CheW is a bacterial adaptor protein that links chemotaxis receptors to their signalling kinase, and the version targeted here comes from Cyanophyceae. The binder is a 91-residue minibinder. Every structure and every binding result below is computed, not measured, so read each one as a forecast.

Target, CheW: MASDPAAPADKSYQFLSFQLTPTLQALILTAELGEVLSLEASQIVPIFDQPKAVMGICNHRGEVLWIVDLAALLGLETLFAQNCRQHLSVMVIHRMQSHVGMAVQQVGQLIFCAASKIQPLPLSAIDLTPKLAFCLKGLYQNSDQKTLLVLDGAKILDLLKAD
Starting binder: GPSEEVTVNIRFRQDPDNPNVVTLTNEDTGASVTATVSDDGRDVDFDKDEARRVGLTDAEVEAIAQFDYKFLNLPNEMSAVIVRDADELDQ

Modelled complex:
């Protein structure tokens, strides 16, 4: 069997880790993020007649930024029910001409790893809500054997538009 | 060499007076370098020879050159984990 010198490069990708719930950590590609903000919950102005996951709006650099409880959007326990702190981390997701801030308890670290390190979902081992499953790209198992959920920012935006 | 993941921790600290200046520190060794980041966060300039002289490895220098710095505005302190095969860190 001849070796193939043109094998595809296993490009490293950059992810931001974050706490989705007290027991679940997740990754999102930094290429899908515009920025990460630190925001006090009091800066979010609630808006009537919005889906449950929509926390409201805030002023960001003179413009309106919609803030969404990401755990709630994915069918998980809301930030409020998780005894959310006064300070939130907000990941701004950009796709085409849409952008929205995804509120989480806190962001973690930047993680650089090859795409081959992202594993497909095991069929039976994860208790996933349908919305969370829709938004998953795969799983990443770190050196401590902890599993992190790799999320798809485009699918998160699609989920928002469907609501 | 064996296929083994090695974690390297780099801490970013943005200069409080100049948001385009960042200090990058290996948390395990304390070695650090100061870099200047473009306004869009895509370009970084630092003295790679000095970085190596203060003890940053070639892998750390390459990782610093590849970071996406657009996240340094908030919070002004972050860390990174570099997941590489053990053979790649010998370079």
């Amino acid at each position: 069997m001849a070796s193939d010198p043109a094998a595809p490069a296993d490009k490293s990708y950059q992810f931001l880790s974050f706490q989705l719930t007290p027991t679940l950590q997740a990754l999102i590609l930094t290429a899908e993020l515009g920025e990460v903000l630190s925001l006090e919950a009091s800066q979010i102005v609630p808006i009537f007649d919005q889906p449950k996951a929509v926390m409201g709006i805030c002023n960001h650099r003179g413009e309106v930024l919609w803030i969404v409880d990401l755990a709630a959007l994915l069918g998980l326990e809301t930030l409020f029910a998780q005894n959310c702190r006064q300070h939130l981390s907000v990941m701004v997701i950009h796709r085409m001409q849409s952008h929205v801030g995804m509120a989480v308890q806190q962001v973690g670290q930047l993680i650089f790893c090859a795409a081959s390190k992202i594993q497909p979902l095991p069929l039976s081992a994860i208790d996933l809500t349908p919305k969370l499953a829709f938004c998953l790209k795969g799983l990443y198992q770190n050196s401590d054997q902890k599993t992190l959920l790799v999320l798809d920012g485009a699918k998160i935006l699609d989920l928002l538009k469907a609501d | 060499g064996p296929s083994e993941e090695v974690t390297v921790n780099i801490r970013f600290r943005q200069d409080p007076d100049n948001p385009n200046v960042v200090t990058l520190t290996n948390e395990d060794t304390g070695a650090s370098v100061t870099a200047t980041v473009s306004d869009d966060g895509r370009d970084v300039d630092f003295d790679k020879d000095e970085a190596r002289r203060v003890g940053l490895t070639d892998a750390e220098v390459e990782a610093i050159a590849q970071f996406d710095y657009k996240f340094l505005n908030l919070p002004n302190e972050m860390s990174a984990v570099i997941v590489r095969d053990a053979d790649e860190l010998d370079q």

The starting design lays its strand 4 along a target strand, where S79, V81 and V83 pair backbone to backbone with the target's L110 and F112. Around that seam, the binder's F12, M78 and A80 pack on L110, and F67 packs on F112. F71 and L74 cover a neighbouring patch that includes the target's L33, V36 and L37, while K70 hydrogen-bonds to the backbone of T30 and L33. At one edge, the binder's E5 and D85 both form salt bridges with the target's K117. This design is the first current lead.

What happens when F67→H, in helix 2, is combined with D85→W, in strand 4?

Prediction: this mutant is predicted to bind more weakly, so the current lead stays. F67 packs on the target's F112 and D85 pairs with K117, but the model places neither replacement with confidence. Histidine is more polar than phenylalanine, and tryptophan has no charge to offer a lysine, so either loss could plausibly contribute. The pair can't be separated here.

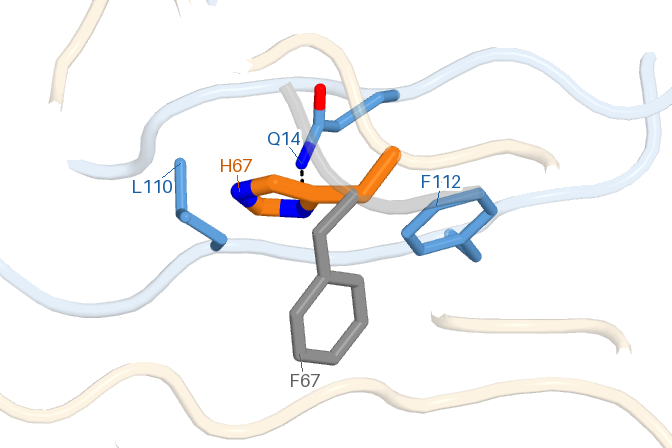
F67→H close-up, with the old side chain in gray, the new one in orange and the target's Q14, L110 and F112 in blue. Dashes in these pictures mark polar contacts in a single prediction; a bond that most other predictions lack is treated as absent in the text.

What does Q66→E do in helix 2, at the margin of the interface?

Prediction: the mutation is predicted to strengthen binding, and it becomes part of the current lead. The contacts don't explain why. Residue 66 only grazes the target's Q14 and F112 before and after the change, and elsewhere the binder's L74 even loses its packing on L37. The mutation adds a negative charge, but no new partner for it appears.

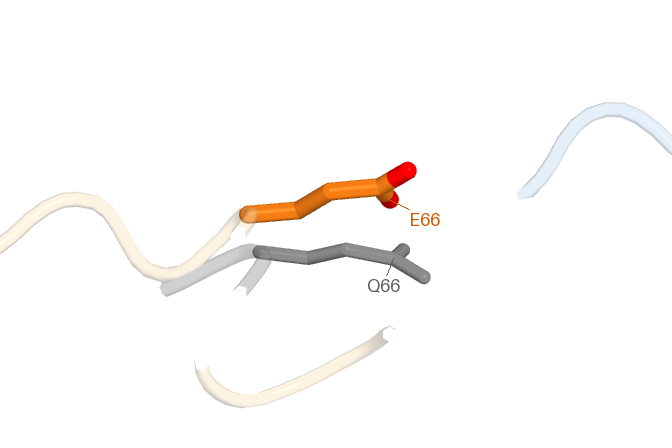
Q66→E close-up, with no target residue near enough to be drawn.

Can V81, in the middle of strand 4, become a tyrosine (V81→Y)?

Prediction: binding is predicted to weaken sharply, and the mutation is dropped. V81 pairs through its backbone with the target's L110 and F112, and the mutant has no reliable placement there. Tyrosine is much larger than valine, so crowding along the seam is a likely cause.

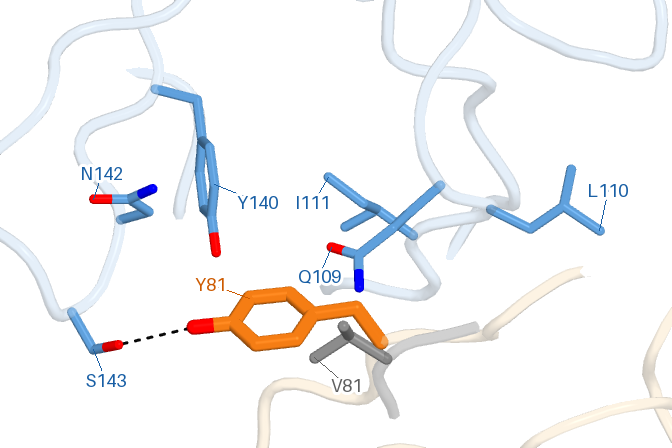
V81→Y close-up beside the target's Q109, L110, I111, Y140, N142 and S143.

What if E5→R, in strand 1, is joined by the gentler V81→I in strand 4?

Prediction: the double mutant is predicted to bind more weakly than the current lead, which is kept. E5 packs on the target's K117 and forms a salt bridge with it, so arginine would set positive charge against positive charge. V81 supplies backbone pairing to L110 and F112. Neither new residue is placed with confidence, and this mutant alone can't divide the blame.

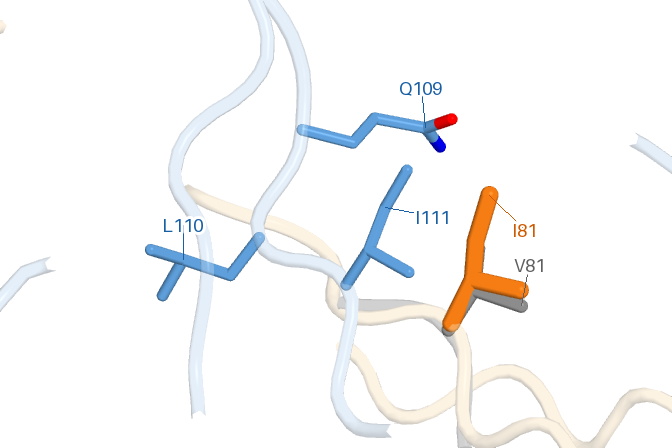
V81→I close-up from the double mutant, with the target's Q109, L110 and I111.

How does F12→T, in strand 1, change the contact with the target's L110?

Prediction: the mutant is predicted to bind far more weakly, and the current lead remains. F12 packs its aromatic ring on L110, whereas T12 has no dependable position. Threonine is smaller and more polar, so it probably can't replace that greasy surface.

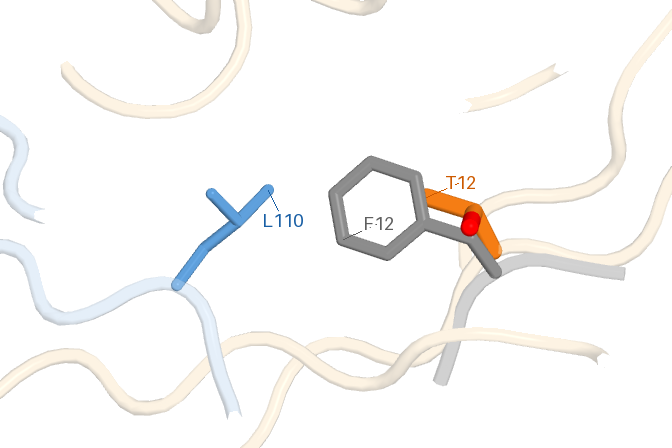
F12→T close-up, with the target's L110.

And V81→I by itself, without any change at E5?

Prediction: this single mutation is also predicted to weaken binding, and it isn't kept. The residue that pairs with the target's L110 and F112 again loses its confident placement. Isoleucine is only slightly larger than valine, which suggests that space here is tight. V81→I therefore probably accounts for some of the earlier double mutant's loss, though E5→R remains untested alone.

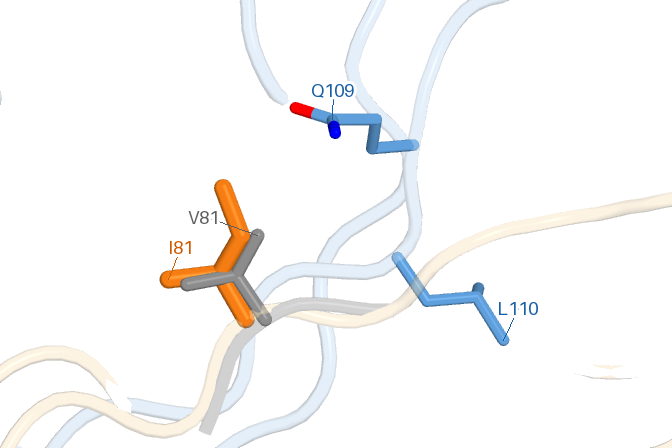
V81→I close-up as a single mutation, with the target's Q109 and L110.

What follows from F67→M in helix 2 together with S79→G in strand 4?

Prediction: binding is predicted to stay about the same, and the current lead is unchanged. M67 still packs on the target's F112, as F67 does. G79 gives up the hydrogen bond to Q109 but keeps its backbone pairing with L110. Methionine is also greasy, which may be why the helix contact survives, although the pair hides any small opposing effects.

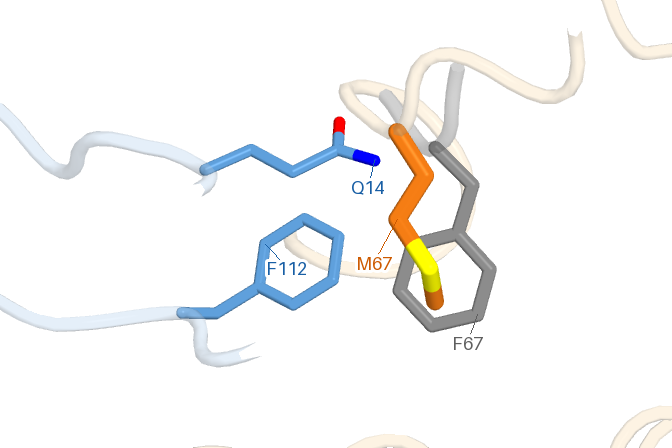
F67→M close-up, with the target's Q14 and F112.

Does N9→T matter in strand 1, where N9 has no steady contact with the target?

Prediction: the mutant is predicted to bind more tightly and becomes the current lead. T9 itself only skims the target's Q109. Elsewhere, the binder's F71 gains packing on E35 and V81 gains packing on I111. Those gains fit the result, but how a change at residue 9 would produce them is unclear.

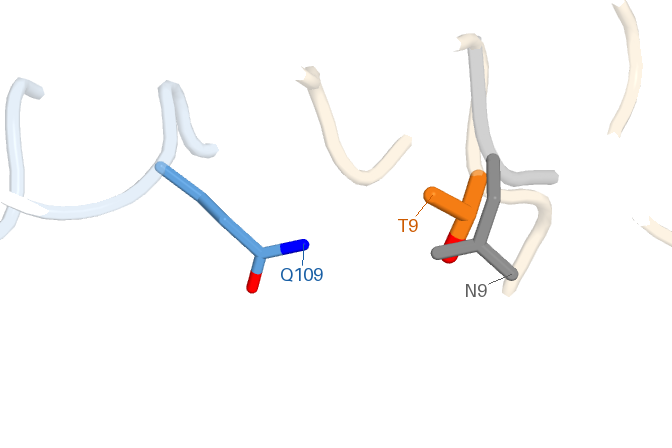
N9→T close-up, with the target's Q109.

What does V83→T trade away near the end of strand 4?

Prediction: the mutation is predicted to weaken binding, so the current lead stands. V83 pairs with the target's F112 through its backbone and packs on C113 and K117. T83 keeps the pairing and gains a hydrogen bond to Y140, but the packing goes. The likely reading is that one polar contact doesn't repay the lost greasy one.

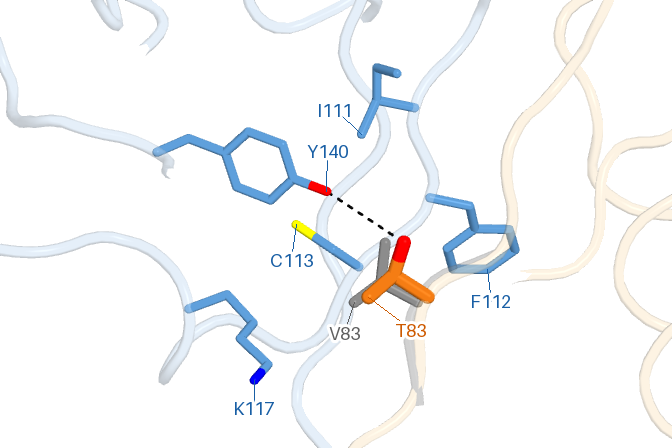
V83→T close-up, with the target's I111, F112, C113, K117 and Y140.

Can strand 4 take a proline at I82 (I82→P)?

Prediction: the mutant is predicted to bind far more weakly, and it is set aside. I82 makes only light contact with the target's F112, but it sits between two residues that pair with the target strand. The model has no confident position for P82. Proline is rigid and generally poor in strands, so disruption of the strand is a reasonable inference.

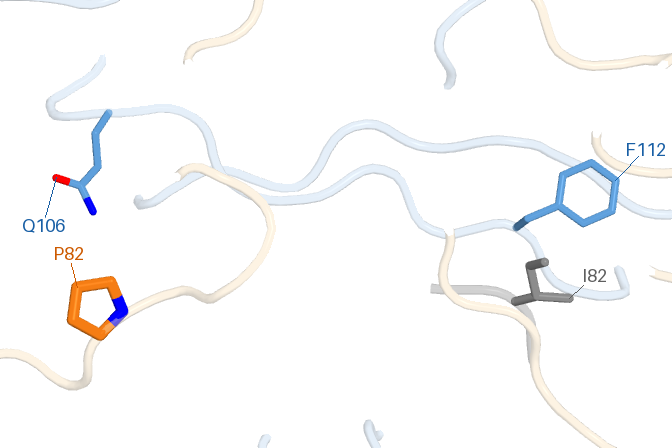
I82→P close-up, laid onto the earlier design's pose, with the target's Q106 and F112.

What does one added hydroxyl do in the loop, with F71→Y?

Prediction: binding is predicted to be essentially unchanged, and the current lead keeps its phenylalanine. F71 packs on the target's T30, L33, E35, V36 and L110. As the pose shifts, Y71 instead hydrogen-bonds to the backbone of T30 and L33 and packs on G34. Meanwhile, K70 loses its packing on G34, and S79 swaps a hydrogen bond to Q109 for packing. Polar gains and greasy losses may roughly cancel.

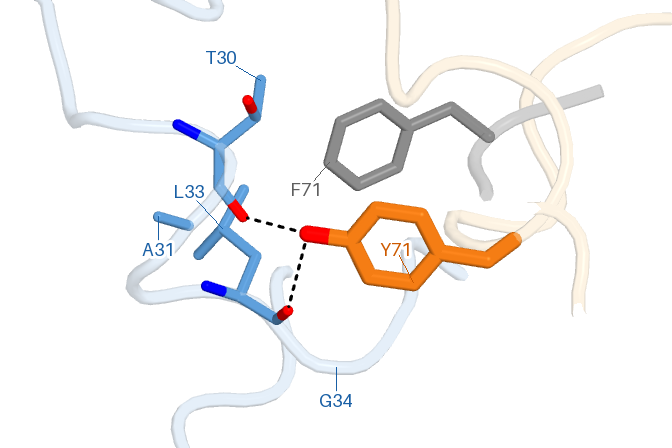
F71→Y close-up, with the old binder laid onto the new pose and the target's T30, A31, L33 and G34.

How does I82→E, a charged residue at that strand 4 position, compare?

Prediction: binding is predicted to weaken greatly, and the mutation isn't carried forward. I82 lightly touches the target's F112, while E82 has no confident placement. A negative charge is a poor match for an aromatic ring, which is a likely part of the problem.

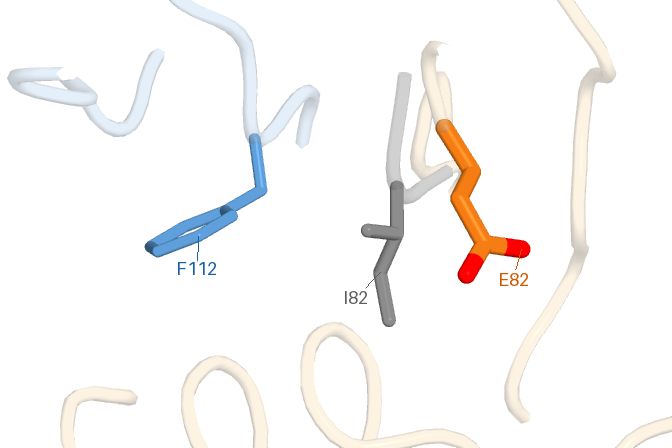
I82→E close-up, laid onto the earlier design's pose, with the target's F112.

Is a tyrosine at F12 (F12→Y) close enough to the original phenylalanine?

Prediction: the mutant is predicted to bind more weakly, and the current lead is retained. Y12 still packs on the target's L110, but E66 loses a backbone hydrogen bond to the target's Q14, and S79 loses its hydrogen bond to Q109. The added polar hydroxyl may sit poorly in this greasy spot.

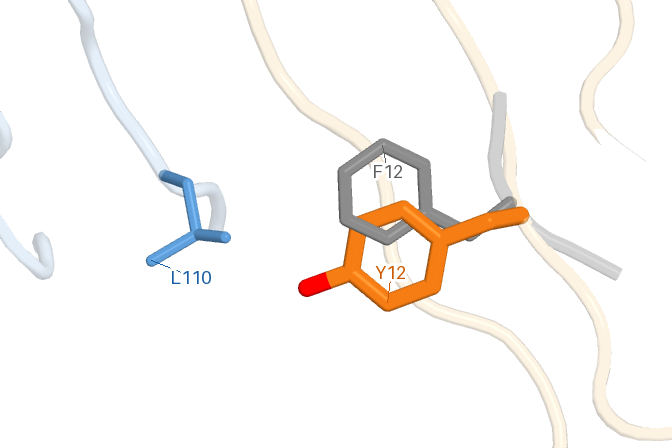
F12→Y close-up, with the target's L110.

What if A80, in strand 4, becomes asparagine (A80→N)?

Prediction: binding is predicted to drop steeply, and the mutation is rejected. A80 lies lightly against the target's L110, and N80 finds no confident position. Asparagine is both bulkier and more polar than alanine, and either property could be at fault.

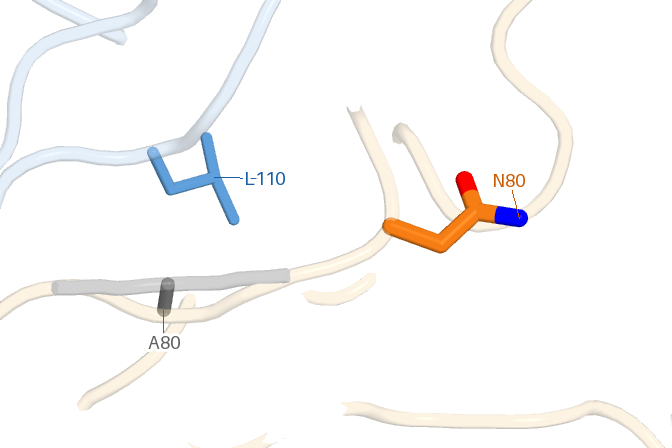
A80→N close-up, laid onto the earlier design's pose, with the target's L110.

Does a much larger side chain help at M78, with M78→W?

Prediction: the mutant is predicted to bind about as well as the current lead, which doesn't change. M78 brushes the target's L16, G108 and L110, while W78 packs more firmly on L16 and L110. The extra aromatic surface finds room, but it brings no clear predicted gain.

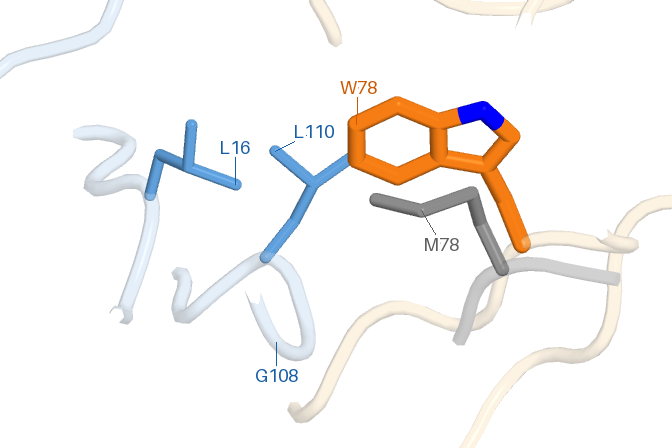
M78→W close-up, with the target's L16, G108 and L110.

What about a modest enlargement in helix 2, A63→V?

Prediction: there is no clear predicted change in binding, and the mutation isn't adopted. Both A63 and V63 pack on the target's F112. E66 loses its backbone hydrogen bond to the target's Q14, which may offset any benefit from the slightly larger greasy side chain.

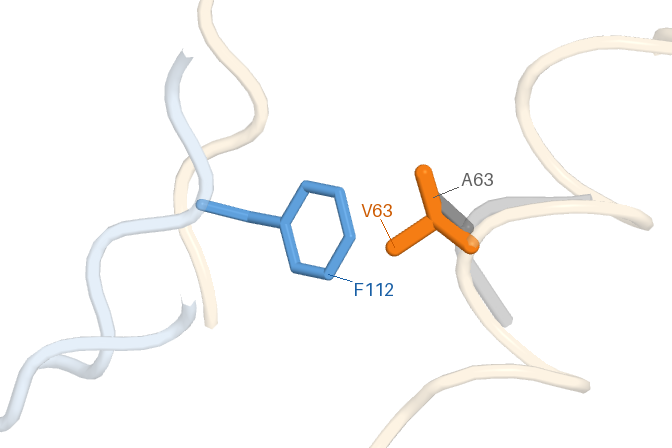
A63→V close-up, with the target's F112.

Can two mutations away from the contact surface matter, Q14→R in the binder's strand 1 and N76→D in a loop?

Prediction: the double mutant is predicted to strengthen binding, and both mutations enter the current lead. None of these residues, old or new, has a steady contact with the target. The mutations add one positive and one negative charge, but the contacts don't explain the improvement or show which mutation matters.

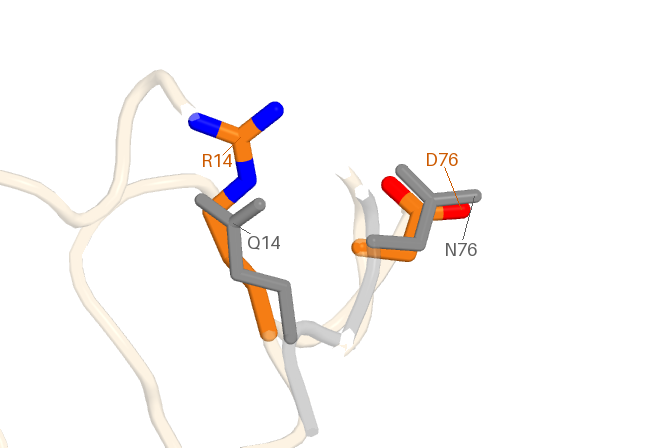
Q14→R and N76→D close-up, with no target residue near enough to be drawn.

What does D68→Y do in helix 2, where D68 touches the target directly?

Prediction: the mutant is predicted to bind far more tightly and becomes the current lead. D68 makes a backbone hydrogen bond to the target's Q14, and it hydrogen-bonds to and packs on T30. Y68 has no steady contact at all. Around it, I64 now packs on F112, while F67 moves from F112 to T30 and L110. K70 loses its hydrogen bond to the backbone of T30, and F71 its packing there. The rearranged greasy contacts may help, but they don't fully account for so large a change.

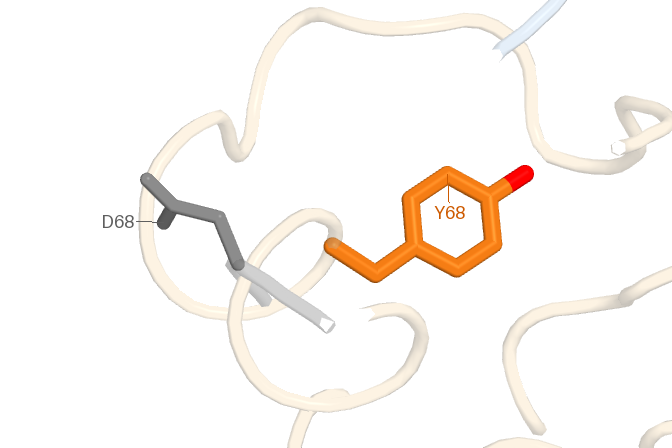
D68→Y close-up, with the old binder laid onto the new pose and no target residue near enough to be drawn.

The best design overall carries N9→T, Q14→R, Q66→E, D68→Y and N76→D, and it is predicted to bind far more tightly than the starting design.

Final binder: GPSEEVTVTIRFRRDPDNPNVVTLTNEDTGASVTATVSDDGRDVDFDKDEARRVGLTDAEVEAIAEFYYKFLNLPDEMSAVIVRDADELDQ

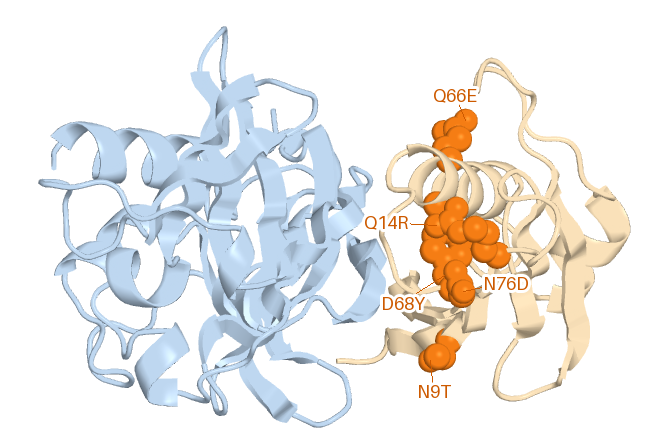
The whole final complex, with the target in pale blue, the binder in pale orange and the side chains that differ from the start as orange spheres.

What does this target want from a binder? The predictions favor a well-formed strand alongside the target's L110 and F112. In that strand, V81 should stay valine, since isoleucine and tyrosine both do worse. A80 should stay small, I82 greasy rather than charged or proline, and V83 greasy rather than polar. From strand 1, F12 should remain phenylalanine against L110, because even tyrosine costs something.

Other positions look more forgiving. F71 accepts tyrosine, M78 accepts tryptophan and A63 accepts valine, all without clear gain. F67 seems to tolerate methionine, though that was tried only alongside S79→G.

Near the target's K117, negative residues such as E5 and D85 make chemical sense. The evidence is indirect, because each was replaced only together with another mutation. The predicted gains come from residues at the margin or without steady contacts in the final pose, so those positions deserve exploration too, even where the contacts can't say why.